# Nanobody design against a bacterial methylmalonyl-CoA mutase family protein

Target sequence: MKKYKKILLAKMGLDCHDTGIVTMAQLLRDAGFEVIYLGLHNTPEKVLRIAQDEDVSVIGISFLSGQHLVQMKKLMDLINQSQDKFIVLAGGVIPKEDIPKLLNLGVARVFGPGTMSSEIAGFIQGTL

Starting nanobody (numbered sequentially along the chain, as is the target): EVQLVESGGGLVQAGGSLRLSCVASGITRLSKLLAWYRQPPGNERDWVATIFRSEIEYADSVKGRFTVSRDNAKNTLYLQMNSLEPEDTATYYCWDFVRHIWGQGTLVTVSS

In silico complex, binder last:
Amino acid sequence: MKKYKKILLAKMGLDCHDTGIVTMAQLLRDAGFEVIYLGLHNTPEKVLRIAQDEDVSVIGISFLSGQHLVQMKKLMDLINQSQDKFIVLAGGVIPKEDIPKLLNLGVARVFGPGTMSSEIAGFIQGTL
Amino acid sequence: EVQLVESGGGLVQAGGSLRLSCVASGITRLSKLLAWYRQPPGNERDWVATIFRSEIEYADSVKGRFTVSRDNAKNTLYLQMNSLEPEDTATYYCWDFVRHIWGQGTLVTVSS
């Protein structure tokens, strides 16, 4: 394990529901991660800038409102251009047929609604 | 210096089989999160499969025909490809999500 995994969590686009991701942020902190939650309505550019400034290892983006492909493509294009090394995760309500499309963009794992924090923490810890 | 090197590609007739290897050098242990991608000629890269520890997810187009495995003692990730179709023609790459490294690729050509 990288001794301290710093994780950025955010919602992008017009999604305004964040109760689940706020709870997830706290549960991951309780599991020993340093977690930065950026809140709502982040642009891909802001997510990348903060991820760089904070030197995070993992970026997790939660979607509920259906903008996941457009927003994630923008983010992944920016990451690829920057040569940064992040593990990017997606979560929330994502149609099954869109999961392969996110994986094609370079997203490492897609977590469905209701995924337990222990599963996400175990996945992140296992990337060591 | 860490490197991934794929091998095992070649020309095979439809219905045939190939086993691809991805050997990691310069490390003592394979990353737990690895993937196979492929790039068909003239097209964008497609996700094929991801392995996390012992959990493996496959693209729908290869389920039932392709199998991923690893041999940690040899620092090697495998892709067993059975019942190959012309649509499987591509350069196959292994990807290490943790170390952010690609292999150089191995070409698979499936002829009718």

All structures and effects described here are model predictions, and none has been checked by experiment.

Step 1. The nanobody mutation K32→G, in CDR1, is expected to leave affinity about the same. The lysine packs against the target's G126, whereas glycine only grazes G126, T127 and L128 at the end of the target chain. The neighbouring binder residue L33 picks up a contact with target T127, which may offset the loss. The starting design remains the baseline.

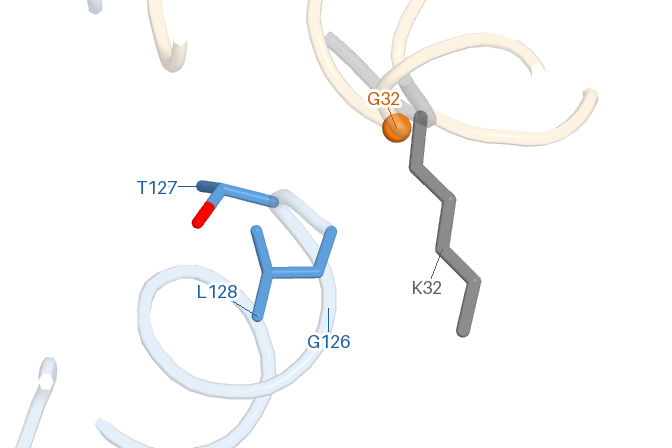
K32→G beside target G126, T127 and L128, with the old side chain in gray, the new one in orange and the target's residues in blue. These views use one predicted model apiece and draw its polar contacts as dashes; a bond that most other predictions lack is treated as absent in the text.

Step 2. F97→T, in CDR3, is predicted to diminish binding sharply. The phenylalanine rests on A108 in a target loop, and with threonine the model finds no reliable placement for the nanobody. An alanine leaves room for a large, flat hydrophobic group to approach, and a small polar side chain probably cannot cover the same surface. F97 stays.

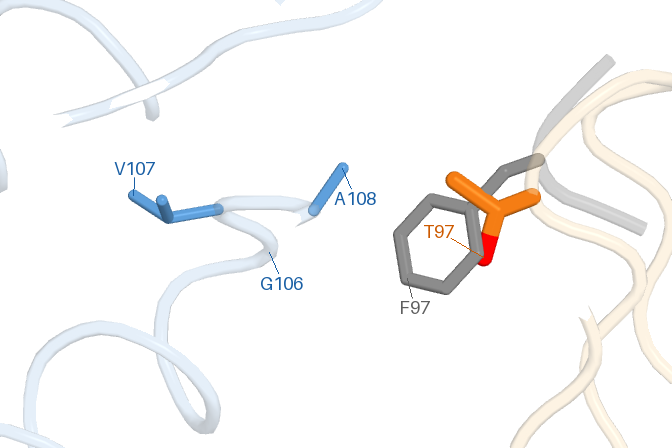
F97→T beside target G106, V107 and A108.

Step 3. Together, F52→L and R53→F in CDR2 and F97→M in CDR3 are expected to hurt badly. In the baseline, F52 lies against F123 and G126 of the target's final helix, R53 skims target G122 and G126, and F97 covers target A108. The variant has no dependable binding geometry. Losing the ring at 97 is a plausible cause given step 2, but the mutations cannot be separated, and none is kept.

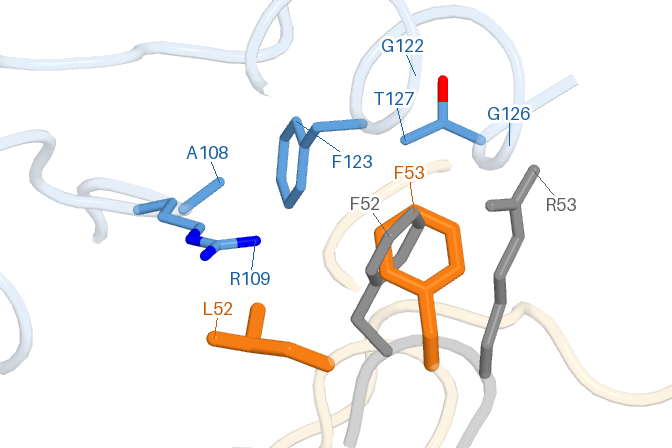
F52→L and R53→F near target A108, R109, F123 and G126.

Step 4. The combination of R53→T, V98→T and H100→Y is expected to enhance affinity. In CDR3, Y100 retains the histidine's packing on target K85 and F86 and its hydrogen bond to the F86 backbone, and the larger ring also reaches target I79. T98 gives up the valine's packing on target T127 and only brushes K85 and I87. T53, like the arginine before it, makes only glancing contact, now with target G126 and T127.

Elsewhere in the binder, L33 gains packing on target I87, and E57 packs against target R109 and forms a salt bridge with it. K32 and the framework residue W47 stop packing on target G126 and N104, respectively. The tyrosine's longer reach is an appealing explanation, though no mutation is tested alone here. This variant becomes the baseline.

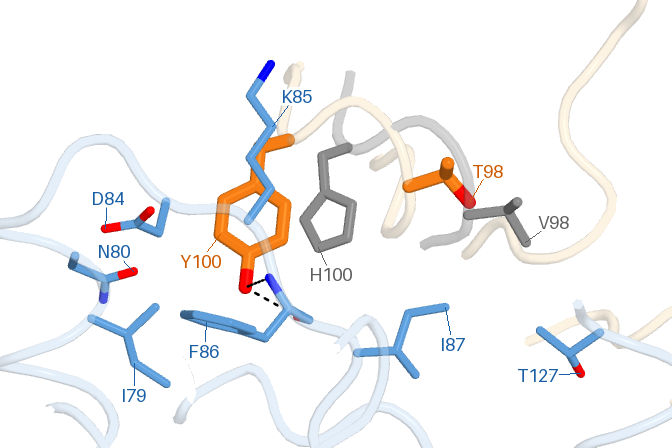
H100→Y and V98→T near target I79, K85, F86, I87 and T127.

Step 5. With T53→I, the predicted binding diminishes. The threonine lightly touches target G126 and T127, while isoleucine makes no lasting contact. Binder L33 also loses its packing on target I87 and E57 its packing on R109, although W47 regains N104. These scattered changes suggest that position 53 affects how the whole nanobody sits. T53 is retained.

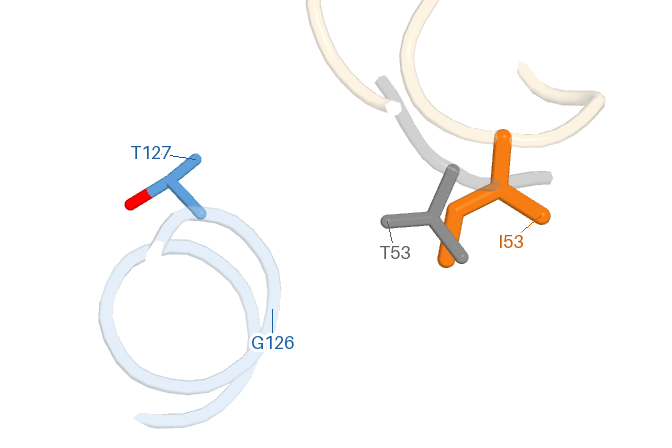
T53→I beside target G126 and T127.

Step 6. Introducing T50→L, T53→Q and F97→V at once is expected to reduce affinity greatly. The baseline's CDR2 threonines sit at the margin of contact, T50 by target A108 and T53 by G126 and T127, while F97 packs directly on A108. The variant cannot be placed on the target with any certainty. Valine may be too small to stand in for the ring, and the larger CDR2 side chains may add crowding. The baseline is unchanged.

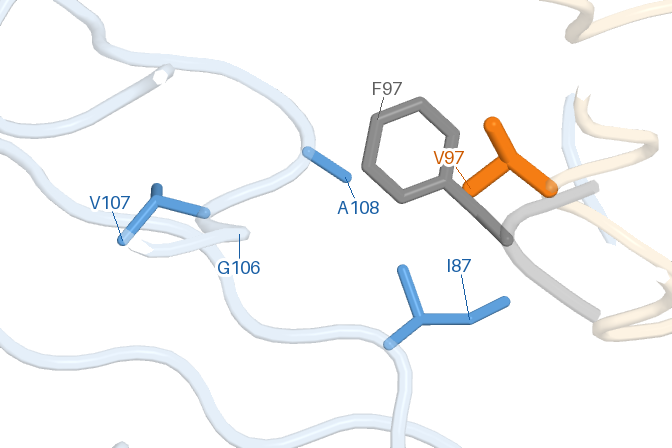
F97→V near target I87, G106, V107 and A108.

Step 7. R29→K, E55→D and Y100→H are, as a set, expected to hurt. Position 29 in CDR1 makes no sustained contact with either side chain. In CDR2, E55 forms a salt bridge with target R109, which aspartate fails to keep, probably because it carries the same charge on a shorter arm. H100 still packs on target K85 and F86 and bonds to the F86 backbone, but no longer reaches I79. Binder L33 also loses target I87. Any of these losses could contribute, and the set is dropped.

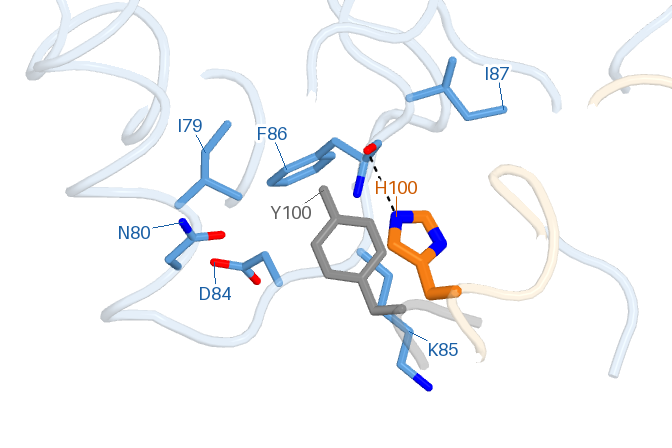
Y100→H near target I79, K85, F86 and I87.

Step 8. For K32→T, L33→F and T98→Q, the model predicts strongly diminished binding. In the baseline, K32 hydrogen-bonds to the backbone of target G126, L33 packs on target I87 and T127, and T98 lies just within reach of K85 and I87. No convincing complex emerges for the variant. A rigid phenylalanine may not fit the space that leucine fills, but that is a guess with the other mutations present. None is carried forward.

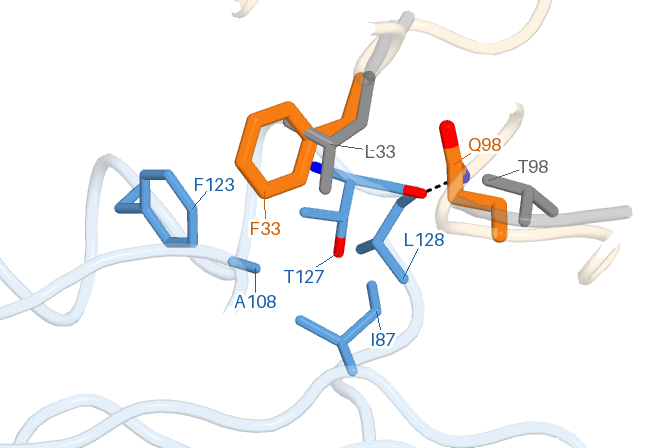
L33→F and T98→Q near target I87, F123 and T127.

Step 9. L33→M, F52→Y and Y100→E are jointly expected to hurt severely. Each replaces a packing residue: L33 against target I87 and T127, F52 against R109 and F123, and Y100 against I79, K85 and F86. The variant's position on the target is too uncertain to read new contacts from. Glutamate might look like a partner for target K85, but it puts a charge where a ring covers largely nonpolar surface, which could be part of the cost. The baseline stands.

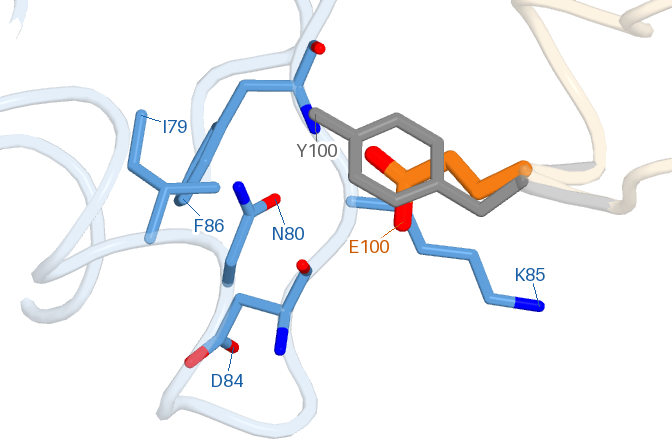
Y100→E near target I79, K85 and F86, with the variant laid onto the earlier design's pose.

Step 10. T53→S is predicted to diminish binding by a large margin. Serine keeps the hydroxyl but loses the threonine's light contact with target G126 and T127. As in step 5, binder L33 leaves target I87, E57 stops packing on R109 and W47 regains N104. This time the E57 salt bridge with R109 goes too. A shift of the whole nanobody seems likely, though the local contacts do not explain why one methyl group matters so much. T53 stays.

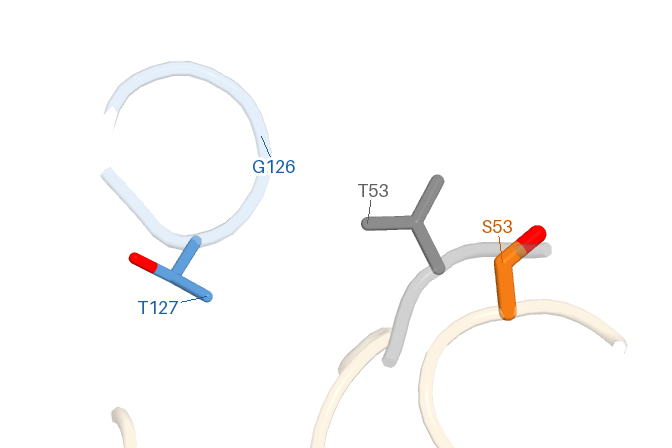
T53→S beside target G126 and T127.

Step 11. Combining T50→G, E57→I and T98→A is expected to help. Glycine gives up the threonine's marginal contact with target A108, and A98 only grazes target K85, where threonine also brushed I87. I57 cannot form the glutamate's salt bridge with target R109 but still packs against it.

An arginine has a hydrocarbon stretch that suits a nonpolar neighbour, so packing may be enough at 57. Trimming polar groups that do little at 50 and 98 could also ease the fit. No new contact accounts for the gain, and the credit cannot be divided. The variant is the new baseline.

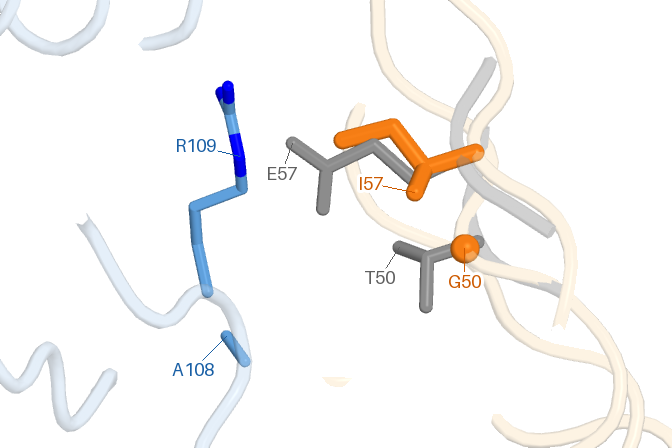
E57→I and T50→G beside target A108 and R109.

Step 12. A steep reduction in affinity is expected from F52→Y, F97→G and Y100→M. The baseline has F52 on target R109 and F123, F97 on A108, and Y100 on I79, K85 and F86. The variant loses both of these CDR3 rings and settles into no trustworthy arrangement. Step 2 suggests that removing the side chain at 97 could be enough, so little can be concluded about the other mutations. All are discarded.

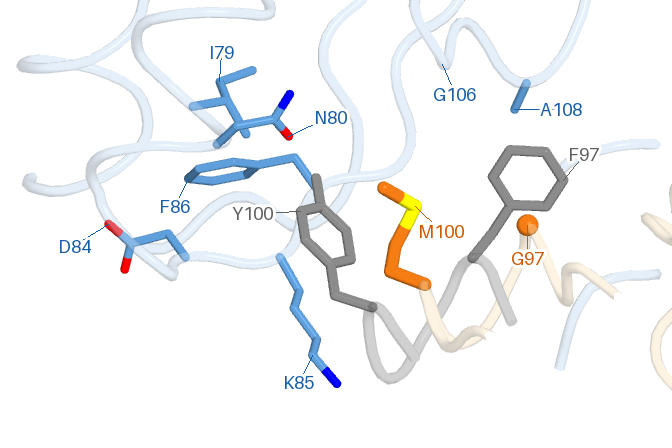
Y100→M and F97→G near target I79, K85, F86 and A108.

Step 13. On its own, F52→N is predicted to boost binding. The phenylalanine packs on target R109 and F123. Asparagine gives up R109, packs on F123 and G126, and hydrogen-bonds to the F123 backbone and to T127. Next to it, binder T53 now packs on target G126 and forms a backbone-to-backbone hydrogen bond with it, while K32 bonds to the backbone of target L128.

The end of a helix exposes backbone carbonyls that lack partners within the helix. A compact amide can supply such a partner, and its smaller size probably lets CDR2 move closer. N52 joins the baseline.

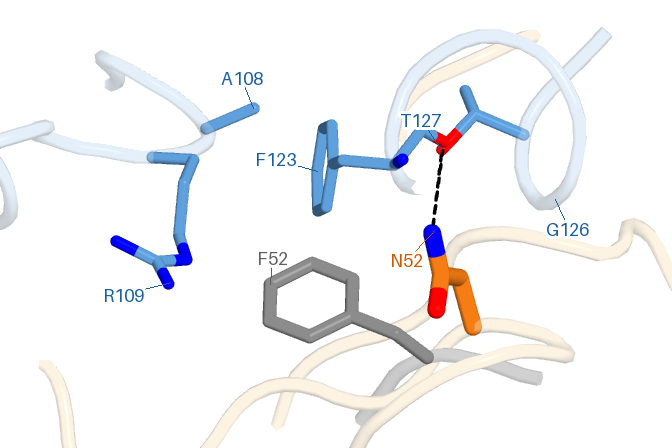
F52→N near target R109, F123, G126 and T127.

Step 14. F97→L is expected to reduce affinity drastically. The phenylalanine still covers target A108 in the baseline, and with leucine the model cannot settle on a complex. Leucine is hydrophobic and fairly large, so this single mutation suggests that the site needs the breadth or flatness of the ring, even with the new CDR2 hydrogen bonds in place. F97 is kept.

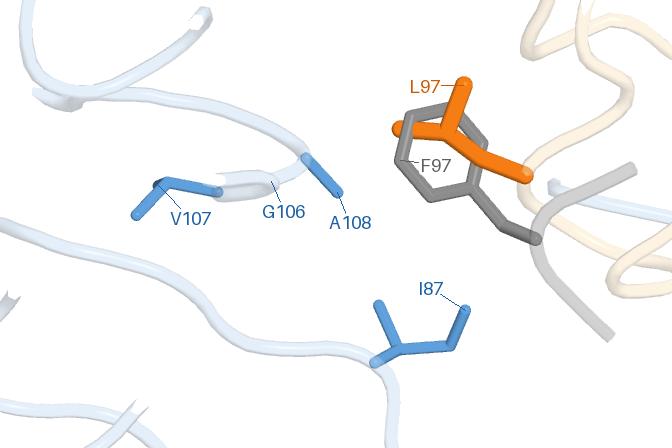
F97→L near target I87, G106, V107 and A108.

Step 15. Made together, K32→Y, L33→H and F97→A are predicted to diminish binding heavily. In the baseline, K32 lies along target G126, T127 and L128 and bonds to the L128 backbone. L33 packs on target I87, F123 and T127, and F97 on A108. The variant yields no credible bound structure. A polar histidine seems poorly suited to the leucine's mostly hydrophobic surroundings, but the loss of F97 may be sufficient by itself. The baseline does not change.

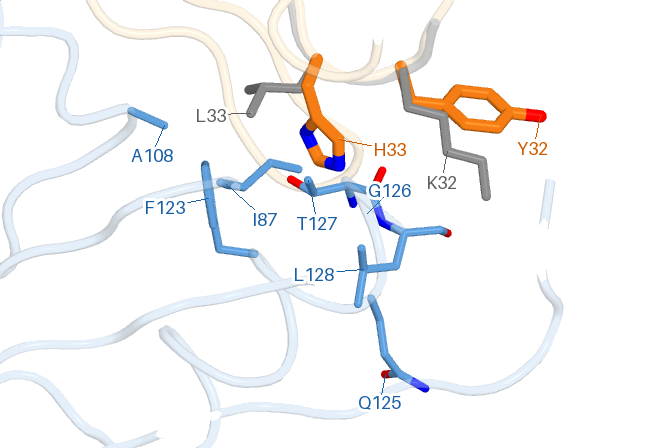
L33→H and K32→Y near target I87, F123, G126, T127 and L128, with the variant laid onto the earlier design's pose.

Step 16. T53→S, made on the current baseline, is expected to make no real difference. Serine reproduces the threonine's packing on target G126 and its hydrogen bonding to that residue's backbone. The same mutation carries a large predicted cost in step 10, before the changes at 50, 52, 57 and 98. With N52 helping to hold the loop against the helix end, the methyl group may no longer be needed. T53 remains.

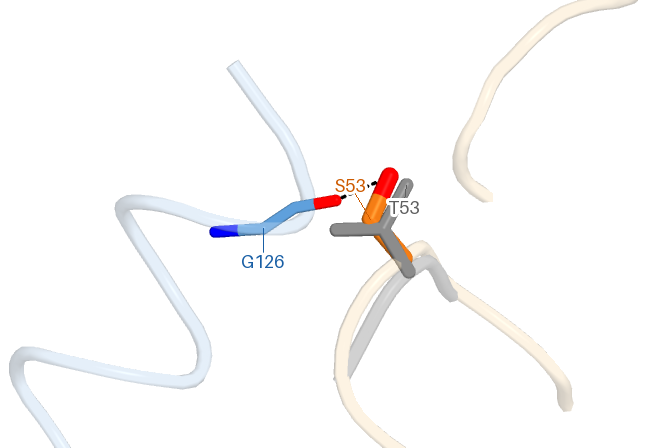
T53→S beside target G126.

The best design is the baseline from step 13, which differs from the start by T50→G, F52→N, R53→T, E57→I, V98→A and H100→Y. It is predicted to bind far better than the starting nanobody, and the model is confident of its interface.

Final sequence: EVQLVESGGGLVQAGGSLRLSCVASGITRLSKLLAWYRQPPGNERDWVAGINTSEIIYADSVKGRFTVSRDNAKNTLYLQMNSLEPEDTATYYCWDFARYIWGQGTLVTVSS

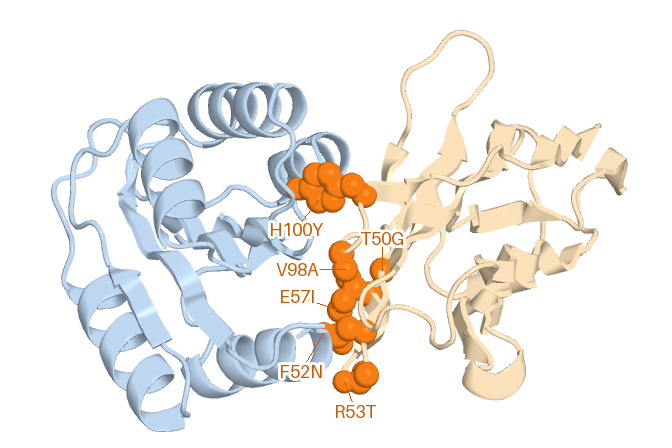
The final complex, with the target in pale blue, the nanobody in pale orange and the side chains that differ from the start as orange spheres.

The predictions favor a binder that combines aromatic packing from CDR3 with hydrogen bonds at the end of the target's final helix. The clearest preference is for phenylalanine at binder position 97, over target A108. Threonine and leucine each carry a large predicted cost there, as does every combination that removes the ring, though no other aromatic residue is tried. Tyrosine at 100 appears to suit target I79, K85 and F86, but its evidence comes only from combined mutations.

At target F123 to L128, the predictions favor asparagine over phenylalanine at binder position 52, alongside threonine or, in the final context, serine at 53. Leucine at 33 covers target I87, F123 and T127, and is replaced only in combinations that fare badly. K32 contacts the end of the target chain, although glycine is tolerated there in the starting design.

Around target R109, the favored arrangement is a glutamate at 55 that is long enough for a salt bridge, even though it lies near the like-charged target E119, with isoleucine packing from 57. Small residues at 50 and 98 accompany it. The framework also contributes, though it is never mutated: Y37, D46 and W47 engage target L103 and N104, and D60 pairs with target K96.

Above all, the predictions argue against trading F97 for a non-aromatic side chain. More tentatively, they argue against shortening E55, shrinking Y100 or putting isoleucine at 53. They also caution against assuming that a conservative mutation behaves the same way in every version of the binder.